# Editing an antibody against a DUF424 family protein

A phenylalanine sits beside an arginine on one helix of our target, a DUF424 family protein from Desulfurococcaceae, pairing a greasy ring with a positive charge. The binder is an antibody Fv. Every structure and every verdict on binding here is computed rather than measured.

The target: MGSRVRVYVKRYEVQGEVVVAACDEDVLGLRLVDQEANVVLDIDPRFYKGDLVDIEKAVEVLSNATIGNIAGENIVRIAIDRGLVHPEAVLRVKGVPVAMFTRI

The starting binder: VH: DVQLQESGPGLVKPSQSLSLTCSVTGYSLTNHFPWSWIRQFPGNKLEWMGYIFLEDFIIFNPSLKSRFSITRDTSKNQFFLKLNSVTTEDTATYYCTRSASGFSIFEFWGQGTSVTVSS VL: DIQLTQTTSSLSASLGDRVTISCRASQDEEIVINWYQQKPDGTVKLLIYYDDVLASGVPSRFTASGSGRDYSLAISNLEQEDIATYFCQQGDYFYITFGGGTKLEIK

A model of the two together, with the target as the first chain:
Amino acid sequence: MGSRVRVYVKRYEVQGEVVVAACDEDVLGLRLVDQEANVVLDIDPRFYKGDLVDIEKAVEVLSNATIGNIAGENIVRIAIDRGLVHPEAVLRVKGVPVAMFTRI
Amino acid sequence: DVQLQESGPGLVKPSQSLSLTCSVTGYSLTNHFPWSWIRQFPGNKLEWMGYIFLEDFIIFNPSLKSRFSITRDTSKNQFFLKLNSVTTEDTATYYCTRSASGFSIFEFWGQGTSVTVSS
Amino acid sequence: DIQLTQTTSSLSASLGDRVTISCRASQDEEIVINWYQQKPDGTVKLLIYYDDVLASGVPSRFTASGSGRDYSLAISNLEQEDIATYFCQQGDYFYITFGGGTKLEIK
């Protein structure tokens, strides 16, 4: 049936909050610099490389997070569709979308 | 160009509160980058104090416990440090910074403002 | 709780020299080391991030390397403008520590 999109998901507990880092499989390890925008984004495996799961599972984990930090076209698009991220809060660096969100 | 500038009193008496302002130009605080306070003690030791991001969410250095807070005023494009119950050990140069899109890389720094805690 | 130790607090070298500044982490964990330059006037700028990537506008005579617990910053062809204190820094995602700094003087 269609191909399954896979997403790295890593969960942290920080000062009583649940932080989840997630990124599309194909953006892990990218180093993105946009000097005109004064932006450096590093999709650092040390931060993002957790369990590799189906995107539906990734969204479930993100829905339970206090803070989400996500990168990649697929996970960002679904996060917007599920109301986790406002479209205007998405930053694109060299075509790669990234976002942070909170559910406080 | 992103520019940060610290301001505030240079002298504070023990047991009082220290309040500092970071004024930001060239970038809006409503973006997703973490904004931080870092201080440098006499003898050059640097200490990260905490981040503010996503409007009002804070992650702070546990060594500061409940003495430290960060707030911001997006209409003025400023963020603030408050440190309560200061002692002479809080004498330092205070820097404000913006991190890169992650948390651990301090890309832009203010010039620093010197604060002495003394009777 | 990762501590960074720069055992050399000060070093002196001549223009044109190559120097190496060491930074040792207290734990053999997956960490990222960044390097900063603080000029005598207090101005701080990012030199190197993510272990070995030069920040924008930093001359290629700055290089960094390391793994495990041991990290270093190398400066080749020292210039007068390199008079500064150099700090290593790590972030365990949400918590930040700095090395104690190494002051570089040029004769």
């Amino acid at each position: 049936m269609g191909s399954r999109v896979r997403v790295y998901v890593k969960r942290y507990e920080v000062q009583g909050e649940v932080v989840v880092a997630a990124c599309d499989e194909d953006v892990l390890g990218l180093r993105l610099v946009d000097q005109e925008a004064n932006v450096v984004l590093d999709i650092d495996p040390r931060f993002y490389k957790g369990d590799l799961v189906d995107i539906e599972k990734a969204v479930e984990v993100l829905s339970n997070a206090t803070i989400g930090n996500i990168a990649g076209e697929n996970i960002v698009r679904i996060a917007i569709d599920r109301g986790l991220v406002h479209p205007e809060a998405v930053l694109r660096v060299k075509g790669v979308p990234v976002a942070m969100f909170t559910r406080i | 160009d992103v520019q940060l500038q610290e301001s505030g009193p240079g002298l504070v008496k023990p047991s009082q509160s220290l309040s500092l302002t970071c004024s930001v130009t060239g970038y809006s605080l409503t973006n997703h980058f973490p904004w931080s306070w870092i201080r440098q003690f006499p003898g050059n030791k640097l200490e990260w104090m905490g981040y503010i991001f996503l409007e009002d969410f804070i992650i702070f250095n546990p060594s500061l416990k409940s003495r430290f807070s960060i707030t911001r005023d997006t209409s003025k494009n400023q963020f603030f440090l408050k440190l309560n119950s200061v002692t002479t050990e809080d004498t330092a140069t205070y820097y404000c910074t913006r991190s890169a899109s992650g948390f651990s890389i301090f890309e832009f720094w203010g010039q620093g403002t010197s604060v002495t805690v003394s009777s | 709780d990762i501590q960074l130790t720069q055992t050399t607090s000060s070093l002196s070298a001549s223009l044109g020299d190559r120097v190496t500044i060491s930074c040792r982490a207290s734990q053999d964990e997956e960490i990222v080391i960044n390097w900063y330059q603080q000029k005598p006037d207090g101005t701080v700028k990012l030199l190197i991030y993510y272990d070995d990537v030069l920040a924008s506008g930093v001359p290629s005579r700055f290089t960094a390397s390391g793994s495990g617990r041991d990290y270093s910053l190398a400066i080749s062809n020292l210039e007068q403008e390199d008079i500064a204190t150099y700090f290593c820094q790590q972030g365990d995602y949400f918590y930040i520590t700095f090395g104690g700094g190494t002051k570089l003087e040029i004769k």

Numbering runs sequentially along each chain. Binder residues carry VH or VL, and all others belong to the target. Each variant is made from, and compared with, the template: the best design so far.

## 1. VL 94

Q: VL Phe94, in CDR-L3, rests against Tyr12, Val14, Val19 and Phe47. Is the predicted effect of VL Phe94 to Tyr on affinity positive, negative, or null?

A: Negative. The tyrosine keeps only Val14. Its hydroxyl probably suits this greasy patch poorly, since burying a polar group without a partner is costly.

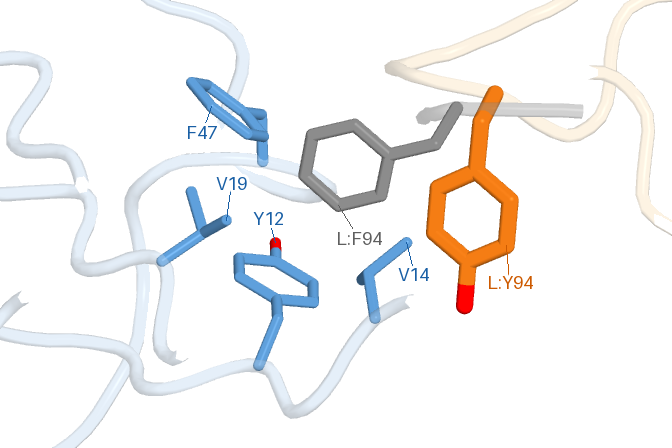
VL Phe94 to Tyr near Tyr12, Val14, Val19 and Phe47, with the old side chain gray, the new one orange and target residues blue. Only one of the repeated predictions is pictured each time, with dashes for its possible hydrogen bonds; the description keeps to bonds found in a majority of the models.

## 2. VH 33, VL 95

Q: VH Phe33 lies against Val39 and Leu91; VL Tyr95 touches Val14 and hydrogen-bonds to Gln15. How do VH Phe33 to Ile and VL Tyr95 to Asp change predicted affinity?

A: They probably lower it greatly. The complex cannot be modelled reliably. Losing either ring could be responsible.

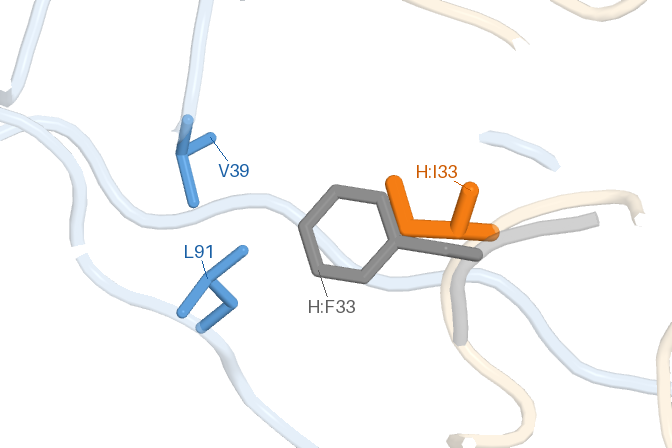
VH Phe33 to Ile near Val39 and Leu91.

## 3. VH 53, 57, 101, VL 95

Q: VH Phe53 and VH Phe57 touch Ile67, the latter also Glu17. VH Ser101 hydrogen-bonds to Val40's backbone, and VL Tyr95 to Gln15. True or false: changing both phenylalanines to Tyr, VH Ser101 to Lys and VL Tyr95 to Pro would cost predicted binding.

A: True, and heavily. No dependable binding arrangement emerges, so we cannot separate the added hydroxyls, the charge and the proline.

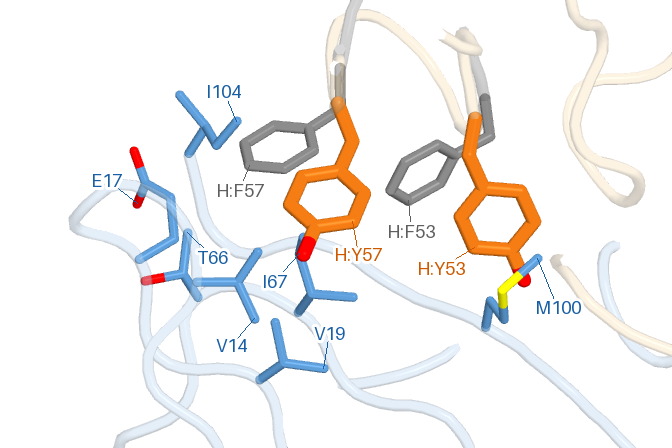
VH Phe53 and VH Phe57 to Tyr, laid onto the earlier pose, near Glu17, Ile67 and Met100.

## 4. VL 30, 93

Q: VL Glu30 touches Arg46, and VL Tyr93 touches Phe47. Is the predicted effect of VL Glu30 to Ile with VL Tyr93 to Leu positive, negative, or null?

A: Essentially null, so the template stays. The isoleucine loses contact. The leucine reaches Tyr12, Val19 and Phe47, but VL Phe94 gives up Tyr12 and Phe47, suggesting that one hydrophobic group merely replaces another.

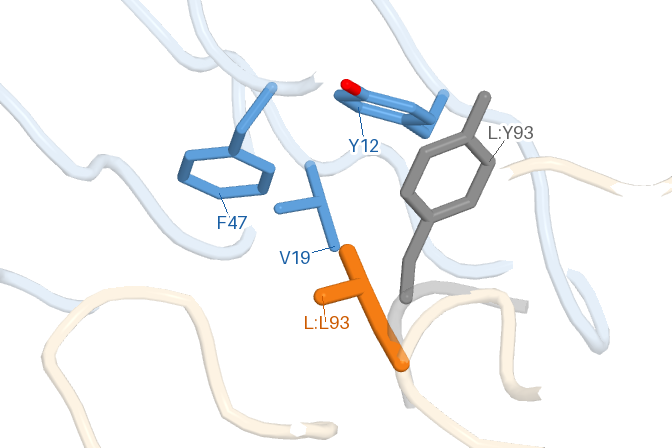
VL Tyr93 to Leu near Tyr12, Val19 and Phe47, with the old binder laid onto the new pose.

## 5. VL 32, 56

Q: VL Val32 leans on Arg46, and VL Ser56 hydrogen-bonds to Gln35. How do VL Val32 to Ile and VL Ser56 to Gly change predicted affinity?

A: They probably leave it unchanged, and neither is kept. Isoleucine still meets Arg46, while glycine drops the Gln35 bond, which may be worth little when water can take its place.

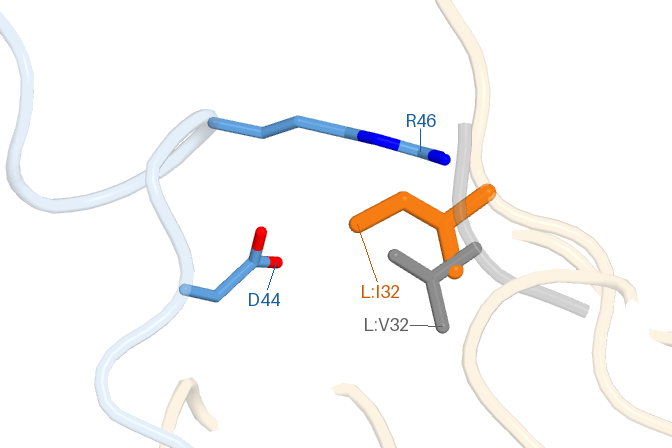
VL Val32 to Ile near Asp44 and Arg46.

## 6. VH 60, 100, VL 50, 52

Q: VH Phe60's backbone bonds to Gln15, and VH Ala100 grazes Val40. VL Tyr50 lies against Asp42 and Asp44, and VL Asp52 forms a salt bridge with Arg31. True or false: VH Phe60 to Leu, VH Ala100 to Asp, VL Tyr50 to Glu and VL Asp52 to Lys would cost predicted binding.

A: True. The VH contacts persist, but the glutamate sits near both target aspartates and the lysine loses Arg31. Mismatched charge is a plausible cause, though no edit is isolated.

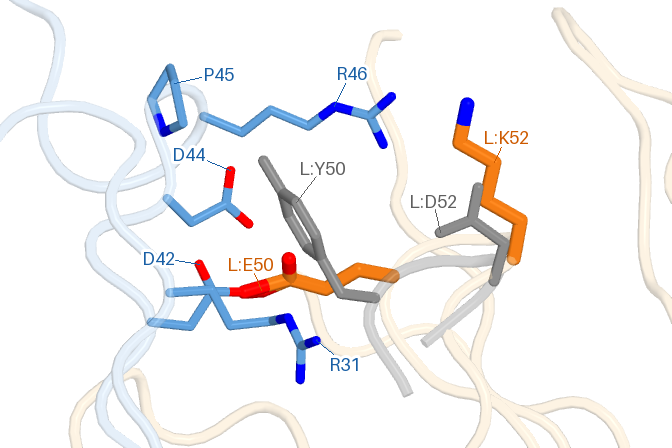
VL Tyr50 to Glu and VL Asp52 to Lys near Arg31, Asp42 and Asp44.

## 7. VH 107, VL 30, 32, 95

Q: VH Glu107 skims Asn38 and Val40; VL Glu30 and VL Val32 touch Arg46; VL Tyr95 meets Val14 and Gln15. Is the predicted effect of VH Glu107 to Gln, VL Glu30 to Phe, VL Val32 to Ala and VL Tyr95 to Asn positive, negative, or null?

A: Negative. The binder's placement becomes uncertain, leaving no contacts from which to read a cause.

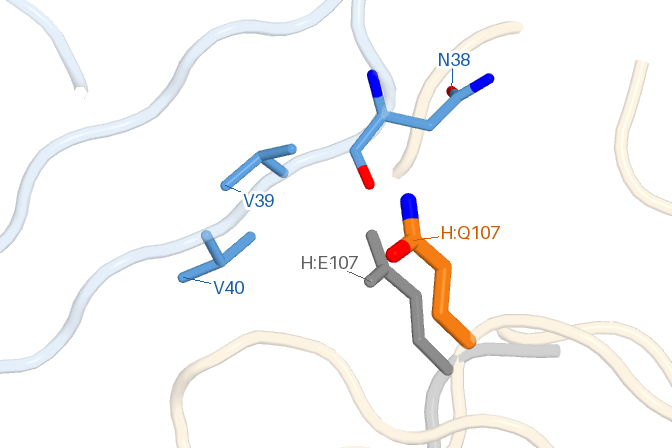
VH Glu107 to Gln near Asn38, Val39 and Val40.

## 8. VH 54, 102

Q: VH Leu54 rests on Met100, Phe101 and Thr102, while VH Gly102, in CDR-H3, has no lasting partner. How do VH Leu54 to Val and VH Gly102 to Phe change predicted affinity?

A: They probably raise it, and both enter the template. Valine keeps the leucine's partners. The new ring meets Leu41 and Asn69, and VH Phe103 gains Phe47. Extra buried surface is the likely benefit, though the edits come as a pair.

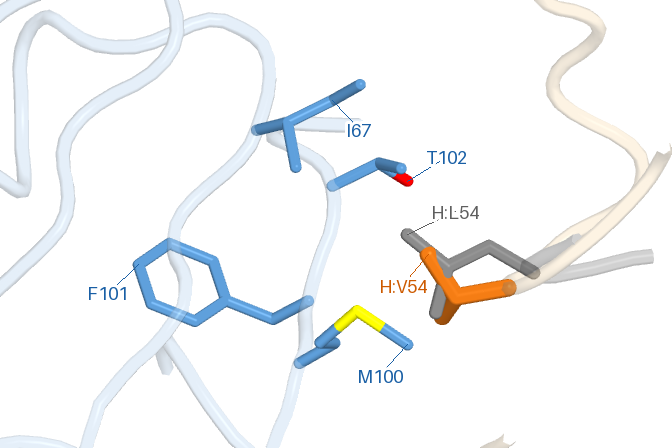
VH Leu54 to Val near Met100, Phe101 and Thr102.

## 9. VH 101

Q: VH Ser101 now only brushes Val40, Leu41 and Asp42. True or false: VH Ser101 to Gln would cost predicted binding.

A: False; predicted binding is retained, and the template stays. The longer side chain touches Leu41 and Val98 and hydrogen-bonds to Tyr48 and Asn69. However, VH Phe102 loses Asn69 and VH Phe103 loses Phe47, so gains and losses may cancel.

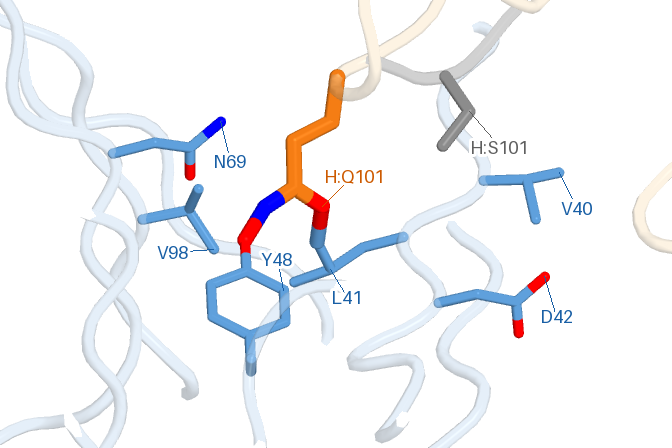
VH Ser101 to Gln near Leu41, Tyr48, Asn69 and Val98.

## 10. VH 32, 33, 57, 98

Q: VH His32 and VH Arg98 hydrogen-bond to the backbones of Ala89 and Asn38, respectively. VH Phe33 touches Val39 and Leu91; VH Phe57 touches Glu17 and Ile67. Is the predicted effect of VH His32 to Pro, VH Phe33 to Ile, VH Phe57 to Tyr and VH Arg98 to Phe positive, negative, or null?

A: Strongly negative. Both bonds vanish, as neither replacement side chain can donate one. The isoleucine scarcely reaches Leu91, and the tyrosine moves to Thr102 and Ile104. Any of these may contribute.

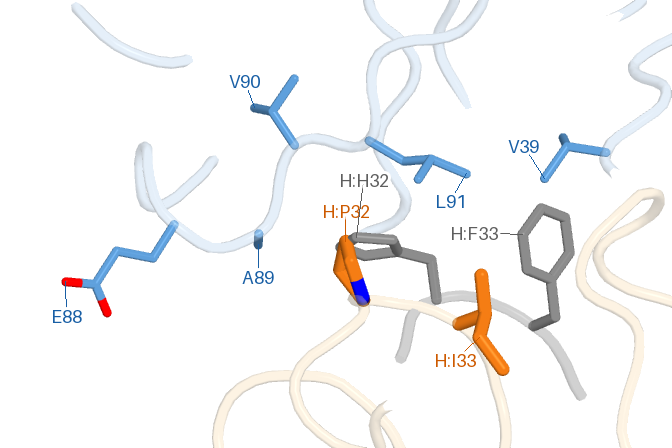
VH His32 to Pro and VH Phe33 to Ile near Val39, Ala89 and Leu91.

## 11. VH 99, VL 94

Q: VH Ser99 has no steady partner, and VL Phe94 still covers Tyr12, Val14, Val19 and Phe47. How do VH Ser99 to Thr and VL Phe94 to Tyr change predicted affinity?

A: They probably lower it. Threonine finds no partner either, and the tyrosine retains only Val14. Variant 1 makes the hydroxyl on that ring the likelier cause.

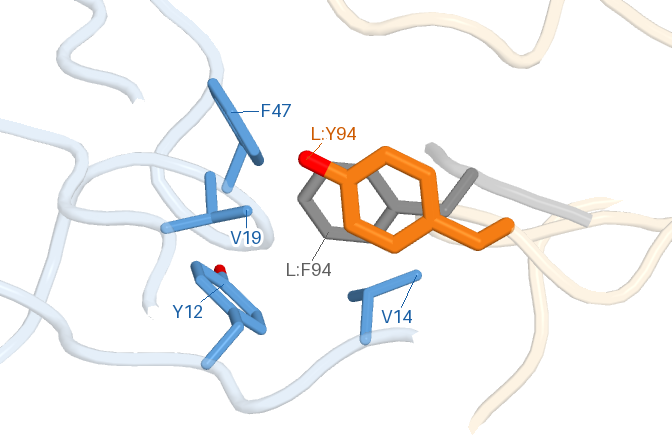
VL Phe94 to Tyr near Tyr12, Val14, Val19 and Phe47.

## 12. VL 94

Q: Take the same ring on the same patch. True or false: VL Phe94 to Tyr alone would cost this template predicted binding.

A: True. Tyr12, Val19 and Phe47 again slip from its reach. The threonine is thus unnecessary for a loss, which supports a preference for a nonpolar ring.

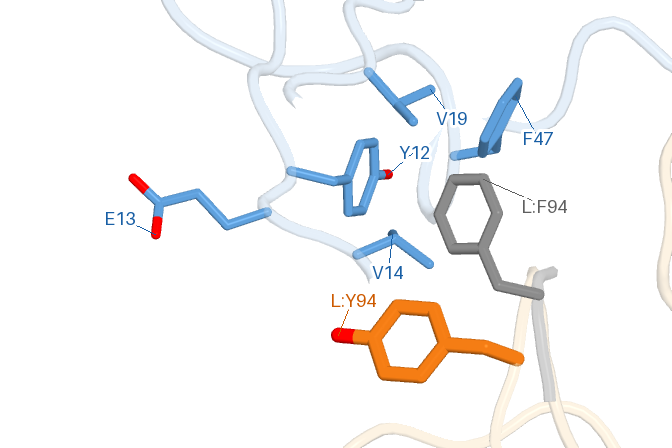
VL Phe94 to Tyr near Tyr12, Glu13, Val14, Val19 and Phe47.

## 13. VH 59, VL 50, 51, 95

Q: VH Ile59 touches Val14, VL Tyr50 touches Asp42 and Asp44, VL Asp51 pairs with Arg46, and VL Tyr95 bonds to Gln15's backbone. Is the predicted effect of VH Ile59 to Leu, VL Tyr50 to Phe, VL Asp51 to Thr and VL Tyr95 to Leu positive, negative, or null?

A: Negative. The salt bridge goes, the phenylalanine keeps only Asp42, and neither leucine holds Val14. Lost charge pairing and lost packing may share the blame.

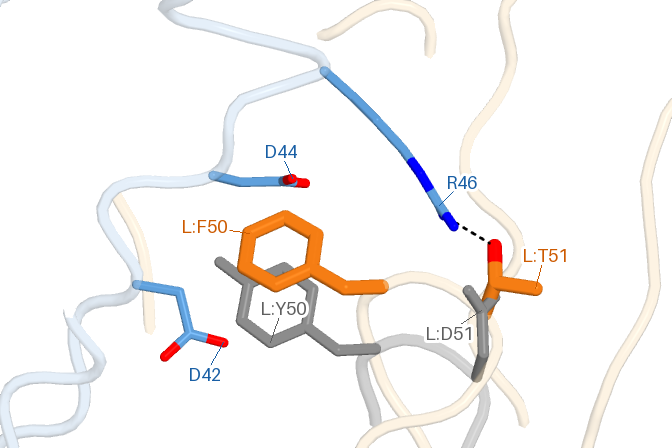
VL Tyr50 to Phe and VL Asp51 to Thr near Asp42, Asp44 and Arg46.

## 14. VH 101, VL 94

Q: VH Ser101 skims Val40, Leu41 and Asp42, and VL Phe94 covers its hydrophobic patch. How do VH Ser101 to Gln and VL Phe94 to Tyr together change predicted affinity?

A: They probably lower it. Glutamine touches Leu41. The tyrosine keeps Val14 and bonds to Gln15's backbone, yet again leaves Tyr12, Val19 and Phe47. A hydrogen bond apparently cannot repay that packing.

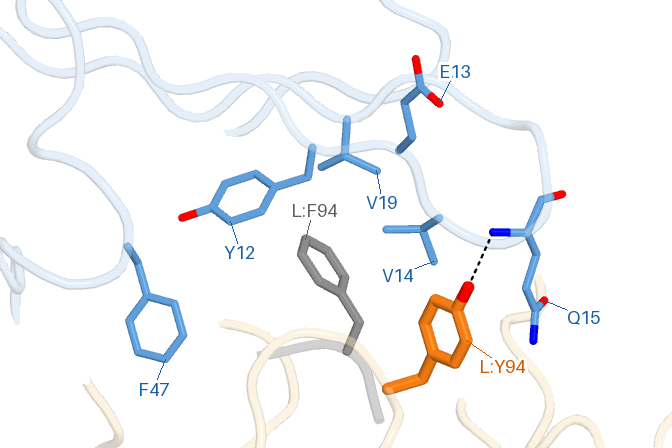
VL Phe94 to Tyr near Tyr12, Val14, Gln15, Val19 and Phe47.

## 15. VL 95

Q: VL Tyr95 lies on Val14 and bonds to Gln15's backbone. True or false: VL Tyr95 to Ala would cost predicted binding.

A: True. Alanine reaches neither residue, and VH Ile59 also loses Val14. In this pose, the tyrosine seems to help secure that edge of the interface.

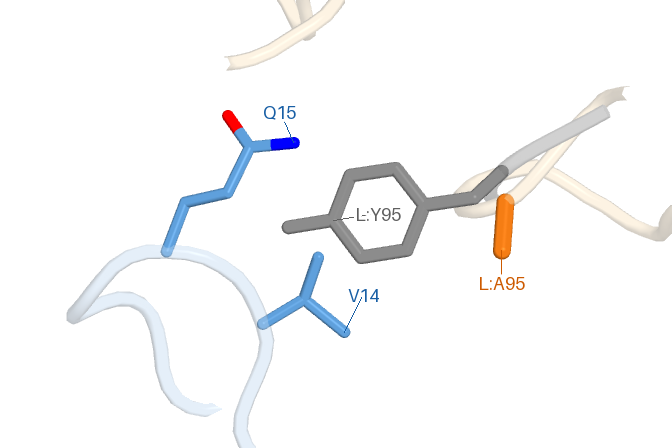
VL Tyr95 to Ala near Val14 and Gln15.

## 16. VH 32, 58, 101, VL 95

Q: VH His32 meets Ala89 and Leu91, VH Ile58 grazes Gln15, VH Ser101 skims Val40 through Asp42, and VL Tyr95 holds Val14 and Gln15. Is the predicted effect of VH His32 to Tyr, VH Ile58 to Thr, VH Ser101 to Gln and VL Tyr95 to Ser positive, negative, or null?

A: Positive, and all four enter the template. The binder shifts. VH Tyr32 nestles among Leu41, Leu91, Val98, Ala99 and Met100 and hydrogen-bonds to Asn69, a good match for a ring with a polar tip. VH Gln101 bonds to Asp42, Tyr48 and Asn69, while the threonine and serine make little or no contact. The new pose may make the VL tyrosine dispensable, but no single edit can take the credit.

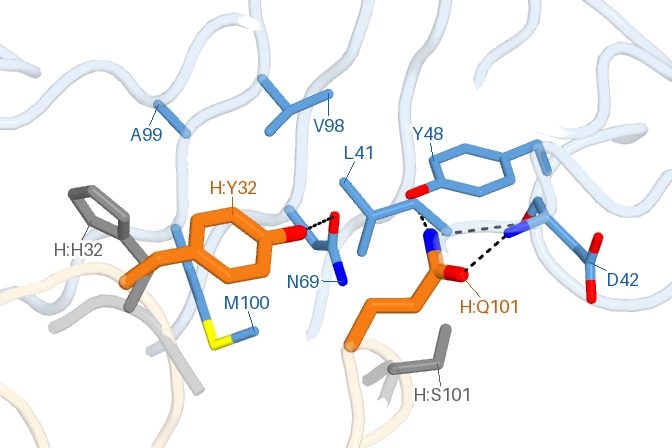
VH His32 to Tyr and VH Ser101 to Gln near Leu41, Tyr48, Asn69 and Met100.

## 17. VH 105

Q: VH Ile105, in CDR-H3, has no regular contact with the target. How does VH Ile105 to Tyr change predicted affinity?

A: It probably raises it, and the template takes the edit. The tyrosine only brushes Val40 and Asp42, which hardly explains the gain. It may act by reshaping the loop, since VH Phe102 gains Tyr12 and Val19, and VH Phe103 gains Arg46.

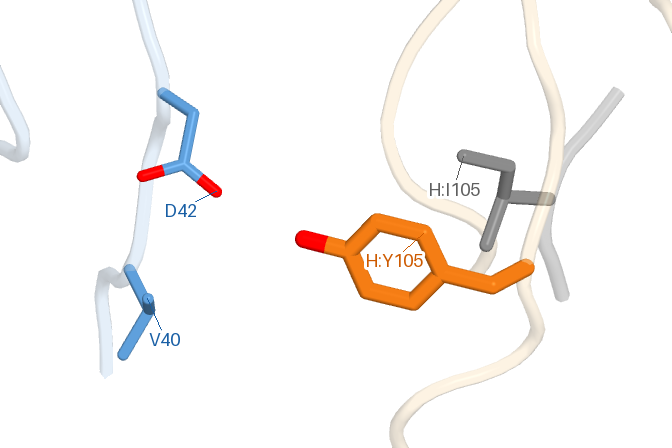
VH Ile105 to Tyr near Val40 and Asp42.

## 18. VH 102

Q: VH Phe102 now sits against Tyr12, Val19 and Phe47. True or false: VH Phe102 to Leu would cost predicted binding.

A: True, and the loss is large. Leucine leaves that patch for Met100, and CDR-H2 loses its hydrogen bonds to Thr102. Hydrophobicity alone seems insufficient; the ring's size and flatness probably matter.

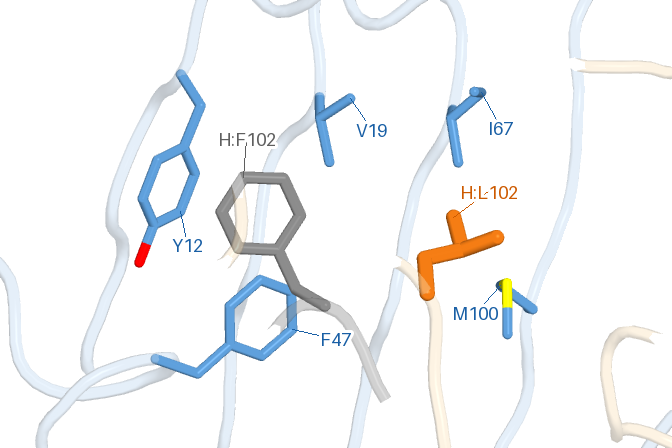
VH Phe102 to Leu near Tyr12, Val19, Phe47 and Met100.

## What the target wants

The best design is variant 17, which carries the edits of variants 8 and 16 and is predicted to bind far better than the start.

Its sequence: VH: DVQLQESGPGLVKPSQSLSLTCSVTGYSLTNYFPWSWIRQFPGNKLEWMGYIFVEDFTIFNPSLKSRFSITRDTSKNQFFLKLNSVTTEDTATYYCTRSAQFFSYFEFWGQGTSVTVSS VL: DIQLTQTTSSLSASLGDRVTISCRASQDEEIVINWYQQKPDGTVKLLIYYDDVLASGVPSRFTASGSGRDYSLAISNLEQEDIATYFCQQGDYFSITFGGGTKLEIK

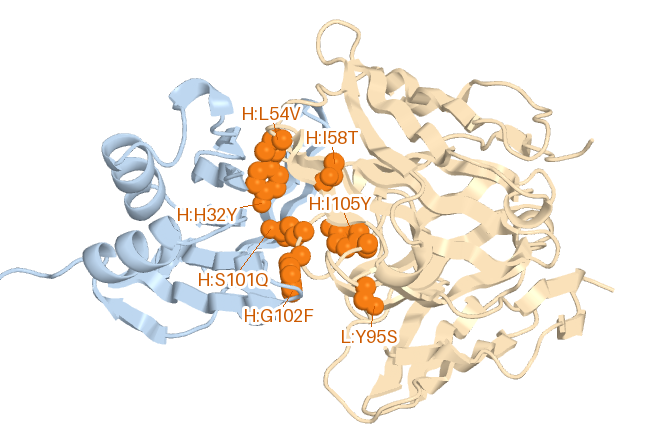
The whole final complex, with the target pale blue, the binder pale orange and side chains that differ from the start as orange spheres.

The predictions favor phenylalanine against Tyr12, Val19 and Phe47. VL Phe94 fills that role early; VH Phe102 fills it in the final pose, with VL Phe94 alongside on Val14 and Val19. They also favor designs with tyrosine at VH 32, between Leu41, Leu91 and Met100, and at VH 105, whose benefit looks indirect.

With less direct evidence, they favor keeping VH Phe33 on Val39, VH Phe53 and VH Phe57 on Ile67, VH Arg98 bonded to Asn38's backbone, and VL Asp51 paired with Arg46.

They disfavor leucine at VH 102, tyrosine at VL 94 (tried only before the pose shifts) and, tentatively, negative charge beside Asp42 and Asp44. Extra hydrogen bonds bring no predicted gain here when the neighboring aromatic packing gives way.